Designing a minibinder against HypA

The starting design is a 63-residue minibinder that lays an extended segment along an edge strand of its target and rests two helices against the neighboring helical surface. The target is the hydrogenase maturation factor HypA from a Bacteroidota bacterium. Nothing here was measured in a lab: both the structures and the effect of each change are computed predictions.

Target sequence: MYLILHLKQQHMHELSIAINIVEIVEDHAGGPDGSAVTEVELDIGQNSGVVLEALQFALEEAVKSSVMAAARIKINDIPAICKCLSCAHEFVPEDIITPCPKCGHLYSDNIQGGEMKIKAIRF

Starting design: QEVEVEEDVYNEDFDRLLMRMYEEQGFFPEDFWRDNGDFDPEGFSAFIERAREQFRALRRARQ

The predicted pose of the binder on its target:
């Protein structure tokens, strides 16, 4: 029961992403020479808000009646990187608020880790 | 062979569409579970197939 409620509210985002991935790959179906899809490579950032376990669960079901049914899914987990707004130092955040390790400034831009994309489709 | 796609898989309109479908169809825990308490993948698959049809239509309208 709790997992179903979780899917209803907290993981509908991941289900939507999984279904969209399938439809994007279907638009590329057949590749340059009509070959079957063998692998789909995804870039998912650590700061994207995507729960990887939920995405994998959604993909497991969503691919079954698609060109991806036998394809391997490779997920690249892209690390989060921040850039200090004061000194421009780049660092890996440890918490929601991580002071710049160089100058102590509290605010930074997220410059990597927001990825939610298909990198490549292999045939 | 490889096709580099570099396509963002997030779309706010798709998130909203899926949420509306879920709310309108009334998918409760019972819809995904059999009477004996086991997960029923057929119900889940049926929802996904219907969602795929709606996503496909929306993608085509935007091209």
């Amino acid at each position: 029961m709790y997992l179903i409620l979780h899917l209803k509210q907290q993981h509908m985002h991941e289900l939507s992403i999984a279904i969209n991935i399938v439809e994007i790959v279907e638009d590329h179906a057949g590749g340059p020479d009509g070959s079957a899809v063998t692998e789909v490579e995804l870039d998912i950032g650590q700061n994207s808000g995507v729960v990887l376990e939920a995405l994998q669960f959604a993909l497991e079901e969503a691919v079954k009646s698609s060109v991806m049914a036998a394809a391997r899914i490779k997920i690249n987990d892209i690390p989060a990187i921040c850039k200090c707004l004061s000194c421009a130092h780049e660092f890996v955040p440890e918490d929601i608020i991580t002071p710049c390790p160089k100058c102590g400034h509290l605010y930074s831009d997220n410059i990597q880790g927001g990825e939610m994309k298909i990198k490549a489709i292999r045939f | 062979q490889e096709v580099e796609v570099e396509e963002d898989v997030y779309n706010e309109d798709f998130d909203r569409l899926l949420m509306r479908m879920y709310e309108e169809q009334g998918f409760f825990p019972e819809d995904f579970w059999r009477d004996n308490g086991d997960f029923d993948p057929e119900g889940f698959s049926a929802f996904i197939e219907r969602a795929r049809e709606q996503f496909r239509a929306l993608r085509r309208a935007r091209q």

The binder's N-terminal segment pairs backbone to backbone with target residues M116 to F123. Its first helix covers the target's M12 to N20, while its second runs from the target's E61 and S65 across to E23 and D27. Each mutant carries several swaps in the binder and is compared with the parent sequence, the best design up to that point.

1. E6D with P29Y is predicted to be neutral. The shorter acid at strand position 6 keeps the salt bridge to target K117 and the backbone pairing, giving up only side-chain contact with K119. Loop position 29 has no lasting contact either way.

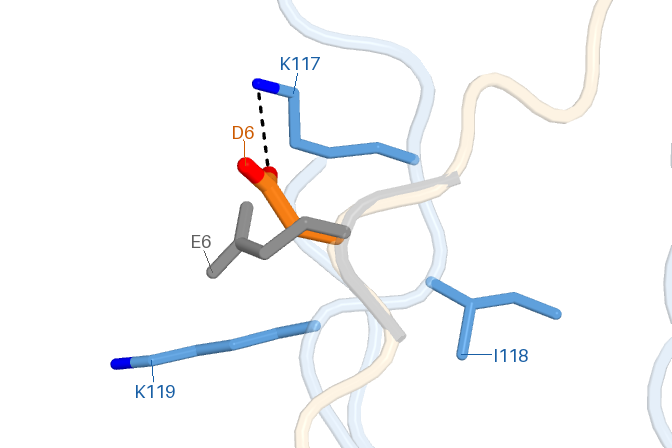
E6D beside target K117, I118 and K119, with the old side chain gray, the new one orange and target residues blue. Only one of the repeated predictions is pictured each time, with dashes for its possible hydrogen bonds; some don't hold up in repeat predictions, and the text doesn't count them.

2. With N11Y, F44Y and I48M, predicted affinity decreases. Binder Y11 newly reaches target H13, I17 and M116, M48 adds target I19, and Y44 keeps the same partners. Binder E49 loses its hydrogen bond to target S65, so the extra bulk may shift the second helix.

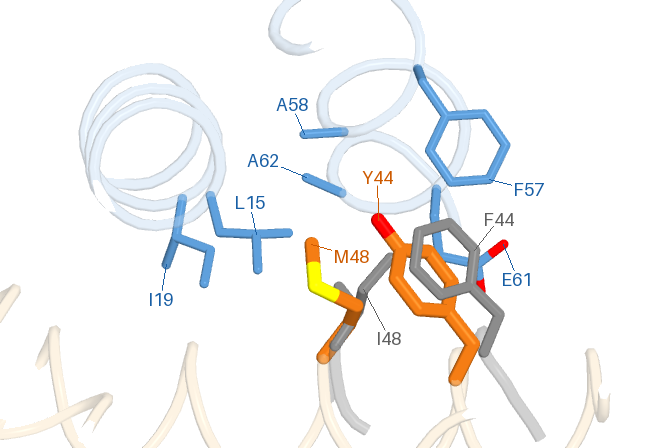
I48M and F44Y near target L15, I19, F57, E61 and A62.

3. E7L with F44Y leaves computed binding about level. Binder L7 stops touching target I24 but preserves the backbone bond to I118. Y44 again lies against target L15, F57 and E61, which casts suspicion on the other swaps in mutant 2.

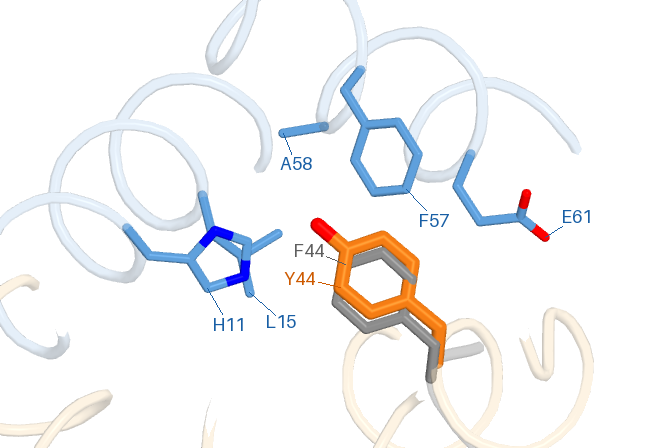
F44Y near target L15, F57 and E61.

4. The pair V3A and F14Y makes little difference to the prediction. Alanine gives up contact with target F123 but still pairs with I121, suggesting that the backbone matters more here. In the first helix, tyrosine rests against target N20 as phenylalanine did.

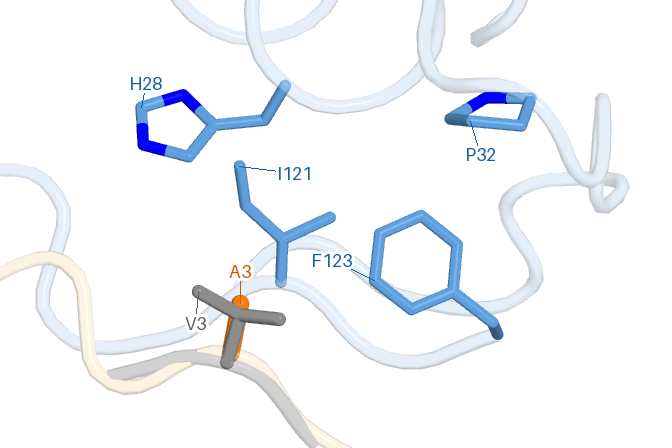
V3A near target I121 and F123.

5. Y10N with D15S comes out behind in the prediction. Both swaps let go of target H13: binder N10 touches only M116, and S15 hydrogen-bonds only to S16. Losing both an aromatic ring and a carboxylate beside that histidine is a plausible cause.

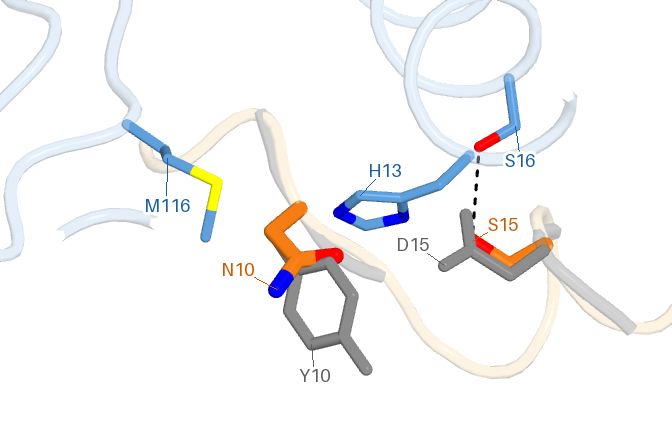
D15S and Y10N around target H13, S16 and M116.

6. F55L, R56E and Q63K together are predicted to be deleterious. In the second helix, L55 trades target S16 for E23, and E56 forfeits the salt bridge to E23. The binder's terminal residue stays clear of the target. Either helix swap could be responsible.

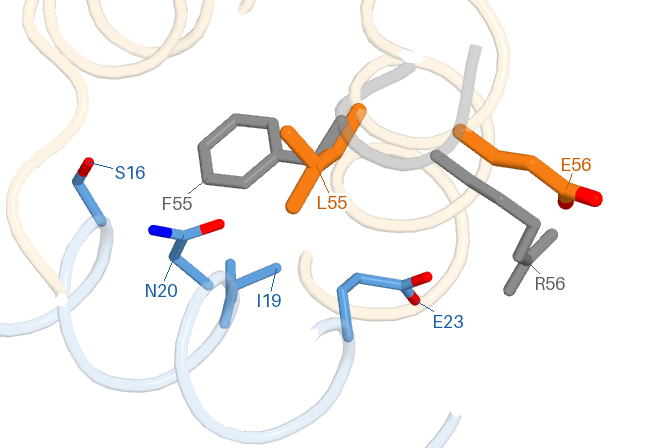
F55L and R56E near target S16, I19, N20 and E23.

7. For E2R with R56E, predicted affinity holds steady. Binder R2 finds a new salt bridge with target E41, though it now sits near the like-charged R122, and E56 similarly faces target E23. Unless the swaps offset each other, the R56 bridge is dispensable, pointing toward F55L in mutant 6.

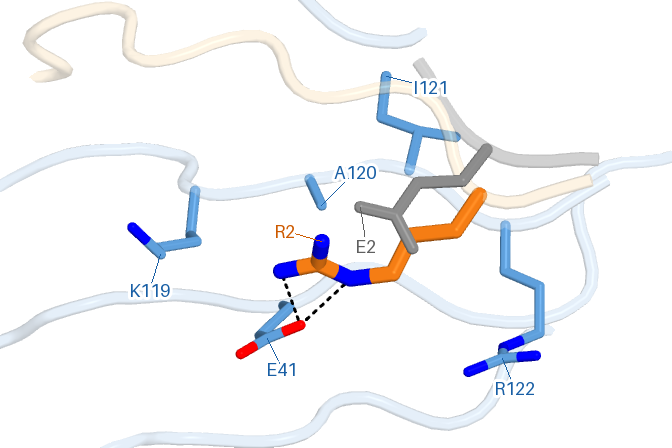
E2R near target E41, A120 and R122.

8. The modelled interface deteriorates with V5E, D15Q and F44I. Position 5 puts a charge among target I24 and I118, gaining a hydrogen bond to H28, but backbone pairing is lost at binder positions 5 and 6. Q15 drops the hydrogen bonds to target H13 and S16, and I44 leaves L15, F57 and E61 for the target's L7. Any of these could be costly.

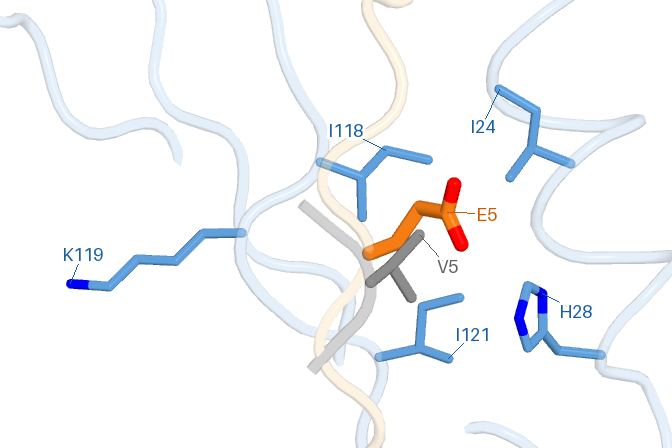
V5E among target I24, H28, I118, K119 and I121.

9. Q1P, E2Q and F32Y have a neutral predicted effect. Proline keeps the backbone bond to target F123, glutamine replaces the R122 salt bridge with a hydrogen bond, and loop residue Y32 reaches target K8. The tip of the binder's strand appears tolerant.

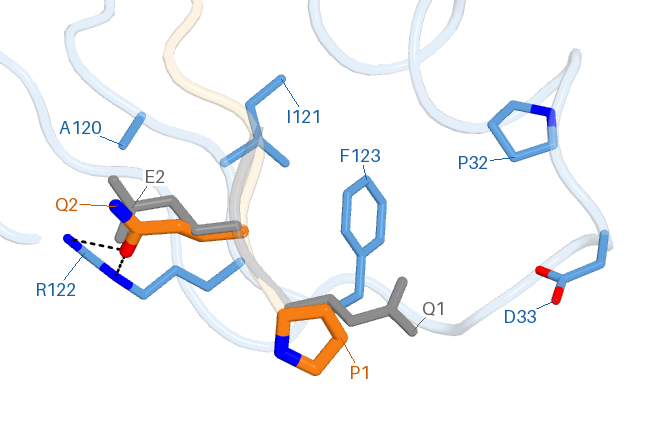
Q1P and E2Q near target A120, R122 and F123.

10. Computed binding goes down with E6Q, R52H and R59Y. The swaps remove salt bridges to target K117, to E23 and E26, and to D27, respectively. Histidine still touches target I19 and V22 and hydrogen-bonds to E23, but misses the backbone of S65. Binder R56 picks up target E26, apparently without making up the loss.

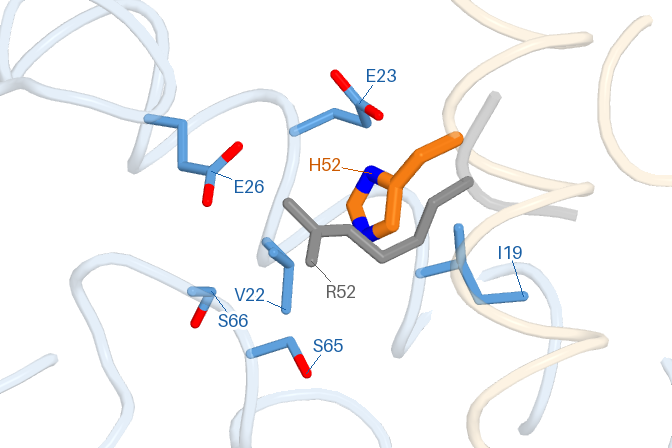
R52H near target I19, V22, E23, E26 and S65.

11. With F14T, E49Q and R52Y, predicted affinity decreases sharply. Of arginine's partners, binder Y52 retains only target V22, and Q49 no longer bonds to target S65. T14 actually gains contacts, including a hydrogen bond to target N20, so the lost polar network of the second helix is the likelier cause.

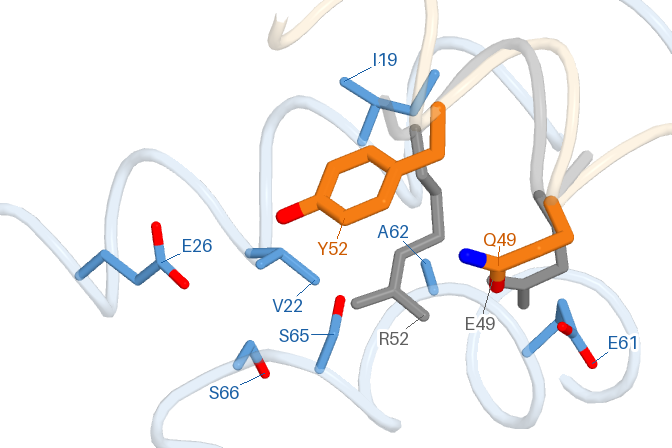
R52Y and E49Q near target V22, E26, E61 and S65, with the old binder laid onto the new pose.

12. The mutant with E6Y, V9A and A51S falls behind in the prediction. Valine nestled among target I17, I21 and M116 to I118, whereas alanine's side chain reaches only I21, probably leaving a hydrophobic pocket underfilled. Y6 also loses the target K117 bridge and the pairing with K119. Position 51 still only grazes target I19.

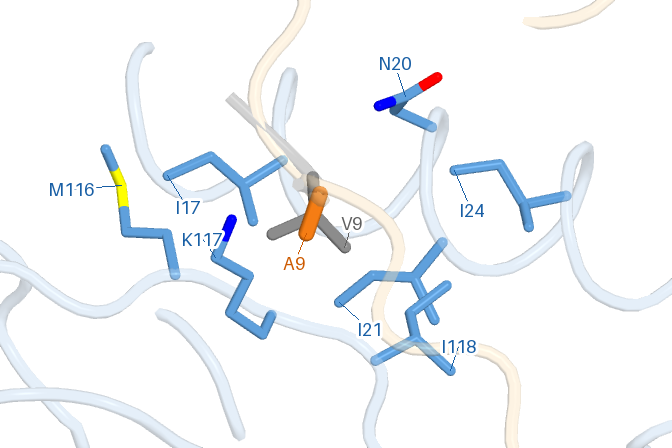
V9A among target I17, I21, M116 and I118.

13. D8V, F14H and L18I lower predicted affinity. Binder I18 loses target L15, perhaps because a side chain branched near the backbone fits less well. H14 exchanges nonpolar contact with target N20 for a hydrogen bond, and position 8 stays marginal. No swap can be singled out.

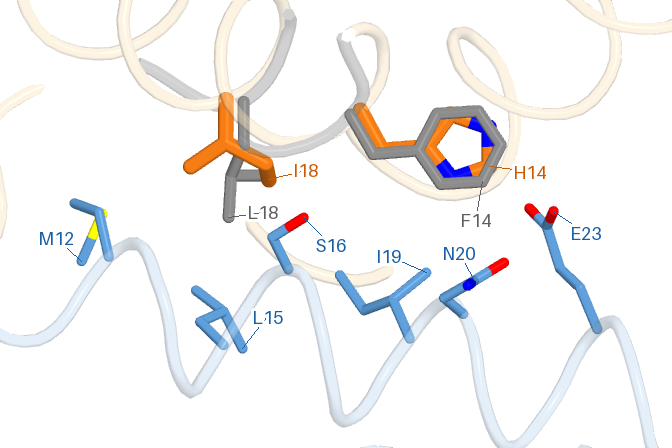
L18I and F14H near target M12, L15, S16 and N20.

14. Under E7P, F32L and F55Y, the modelled interface deteriorates. Proline has no amide hydrogen to donate, and the backbone bond from position 7 to target I118 disappears, along with its neighbor's bond to K119. Y55 hydrogen-bonds to target N20 but leaves S16 and I19. Position 32 remains out of contact.

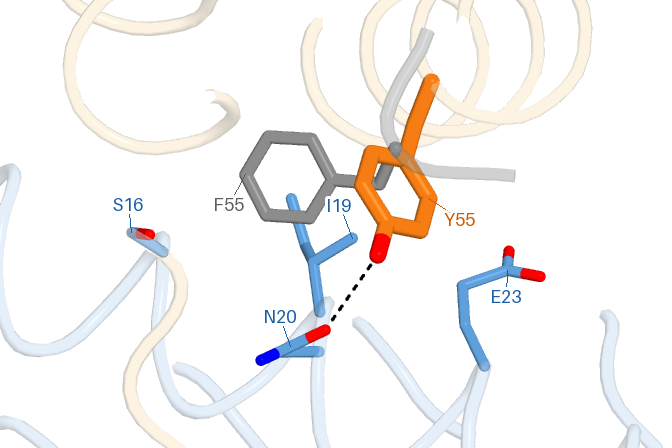
F55Y near target S16, I19, N20 and E23.

15. E7A, E49D and R52Y come out far behind in the prediction. The binder cannot be placed reliably, so its contacts cannot be interpreted. As in mutant 11, positions 49 and 52 change together, which implicates the pair without separating them.

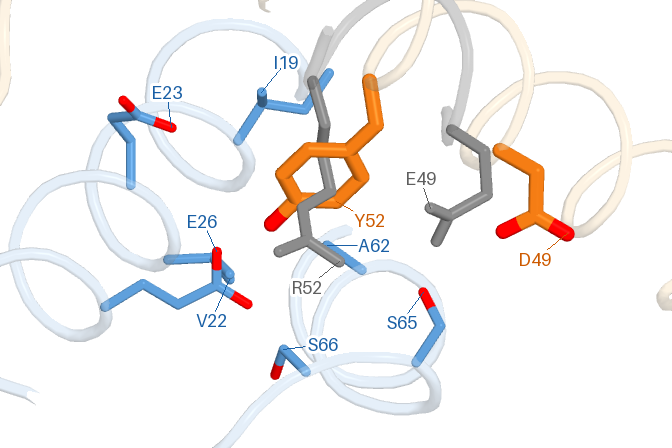
R52Y and E49D near target E23, E26 and S65.

16. F27P, D40A and F44L are predicted to be beneficial, and this mutant becomes the parent sequence. Leucine keeps phenylalanine's partners, target L15, F57 and E61, while loop positions 27 and 40 make no lasting contact. The contacts do not explain the gain, though proline might stiffen its loop.

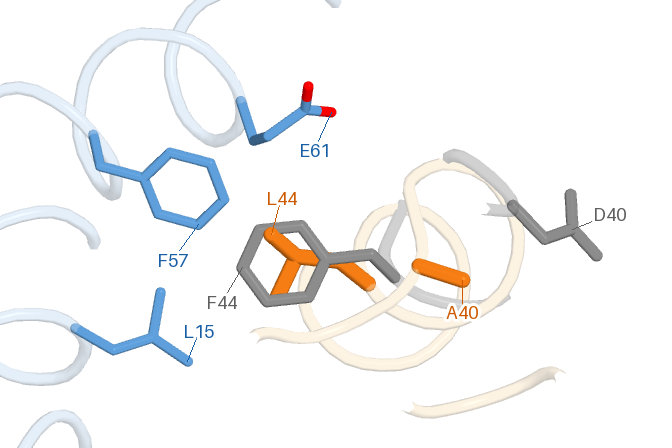
F44L and D40A, with target L15, F57 and E61.

17. With G43A and L58I, predicted affinity increases, and both swaps are carried forward. These positions in the second helix make no lasting target contact. Alanine favors helices more than glycine does, so a steadier binder fold is one possible reason.

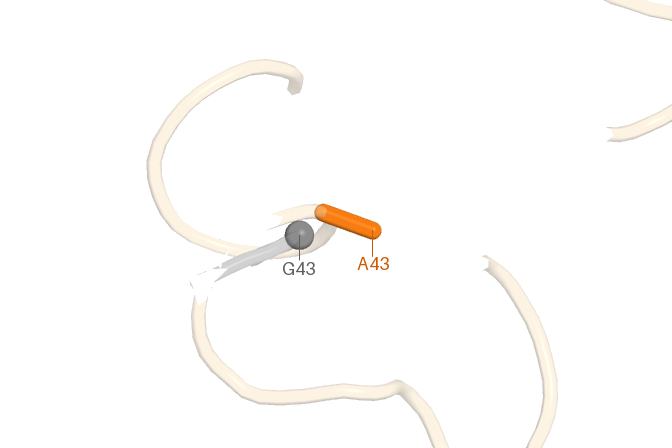
G43A, with no target residue close enough to be drawn.

18. M19R with A51G sends computed binding down. In the first helix, arginine keeps methionine's contact with target M12 and adds a hydrogen bond to the backbone of Q9. Position 51 still only brushes target I19, but glycine may loosen the second helix.

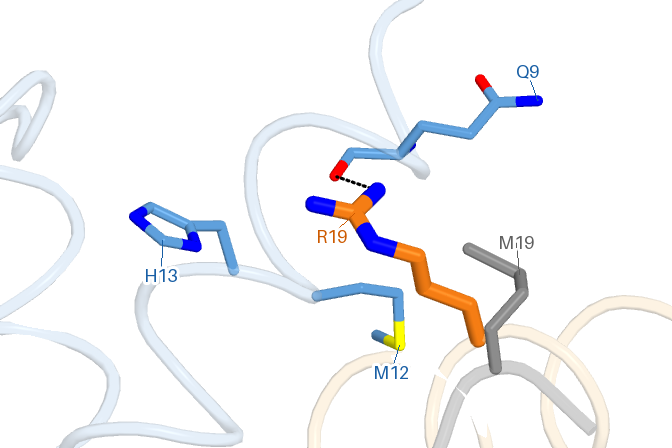
M19R near target Q9, M12 and H13.

19. D15E with M19R is neutral in the prediction, so the parent sequence stays. Binder E15 keeps a hydrogen bond to target H13 and still touches S16, while R19 behaves as before. This makes A51G the likelier liability in mutant 18.

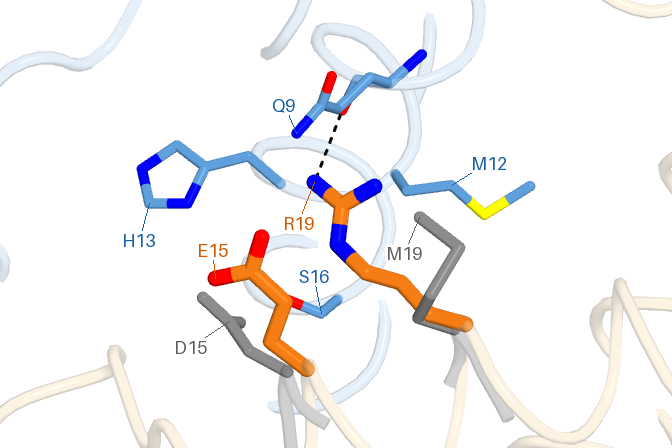
D15E and M19R near target Q9, M12, H13 and S16.

The best design overall is mutant 17, which adds F27P, D40A, G43A, F44L and L58I to the starting design and has a confidently predicted interface.

Final design: QEVEVEEDVYNEDFDRLLMRMYEEQGPFPEDFWRDNGDFAPEALSAFIERAREQFRAIRRARQ

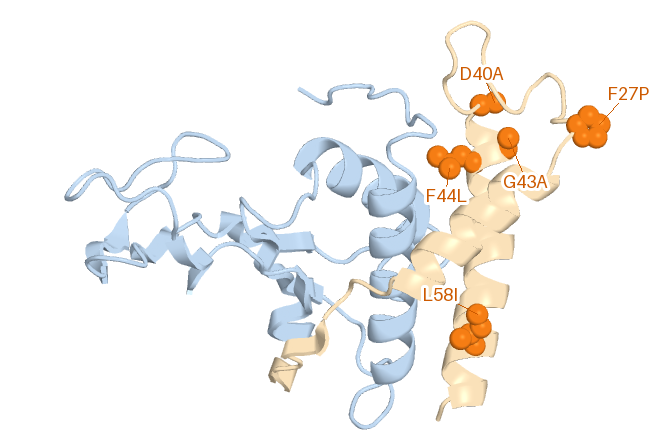
The final complex, with the target pale blue, the binder pale orange and side chains that differ from the start as orange spheres.

The predictions favor a binder that keeps its backbone paired with the target's edge strand, with valines at positions 5 and 9 against the target's isoleucines and an acid at 6 for target K117. Around target M12 to N20, they favor binder Y10, an aromatic phenylalanine or tyrosine at 14, an acid at 15 and leucine at 18. The strongest signal is for keeping binder E49 and R52, which engage target S65 and the acidic E23 and E26. Nearby, nonpolar L44, I48 and F55 belong to the favored design, as does R59 opposite target D27.

Binder positions 1 to 3 and 56 look more forgiving. Changes to avoid include proline or a buried charge in the middle of the paired segment, a smaller residue at 9, tyrosine at 52 and probably glycine within the second helix. The predicted gains came with mostly non-contacting swaps, so the binder's own fold deserves attention too. Because swaps always came in groups, each of these preferences is an inference.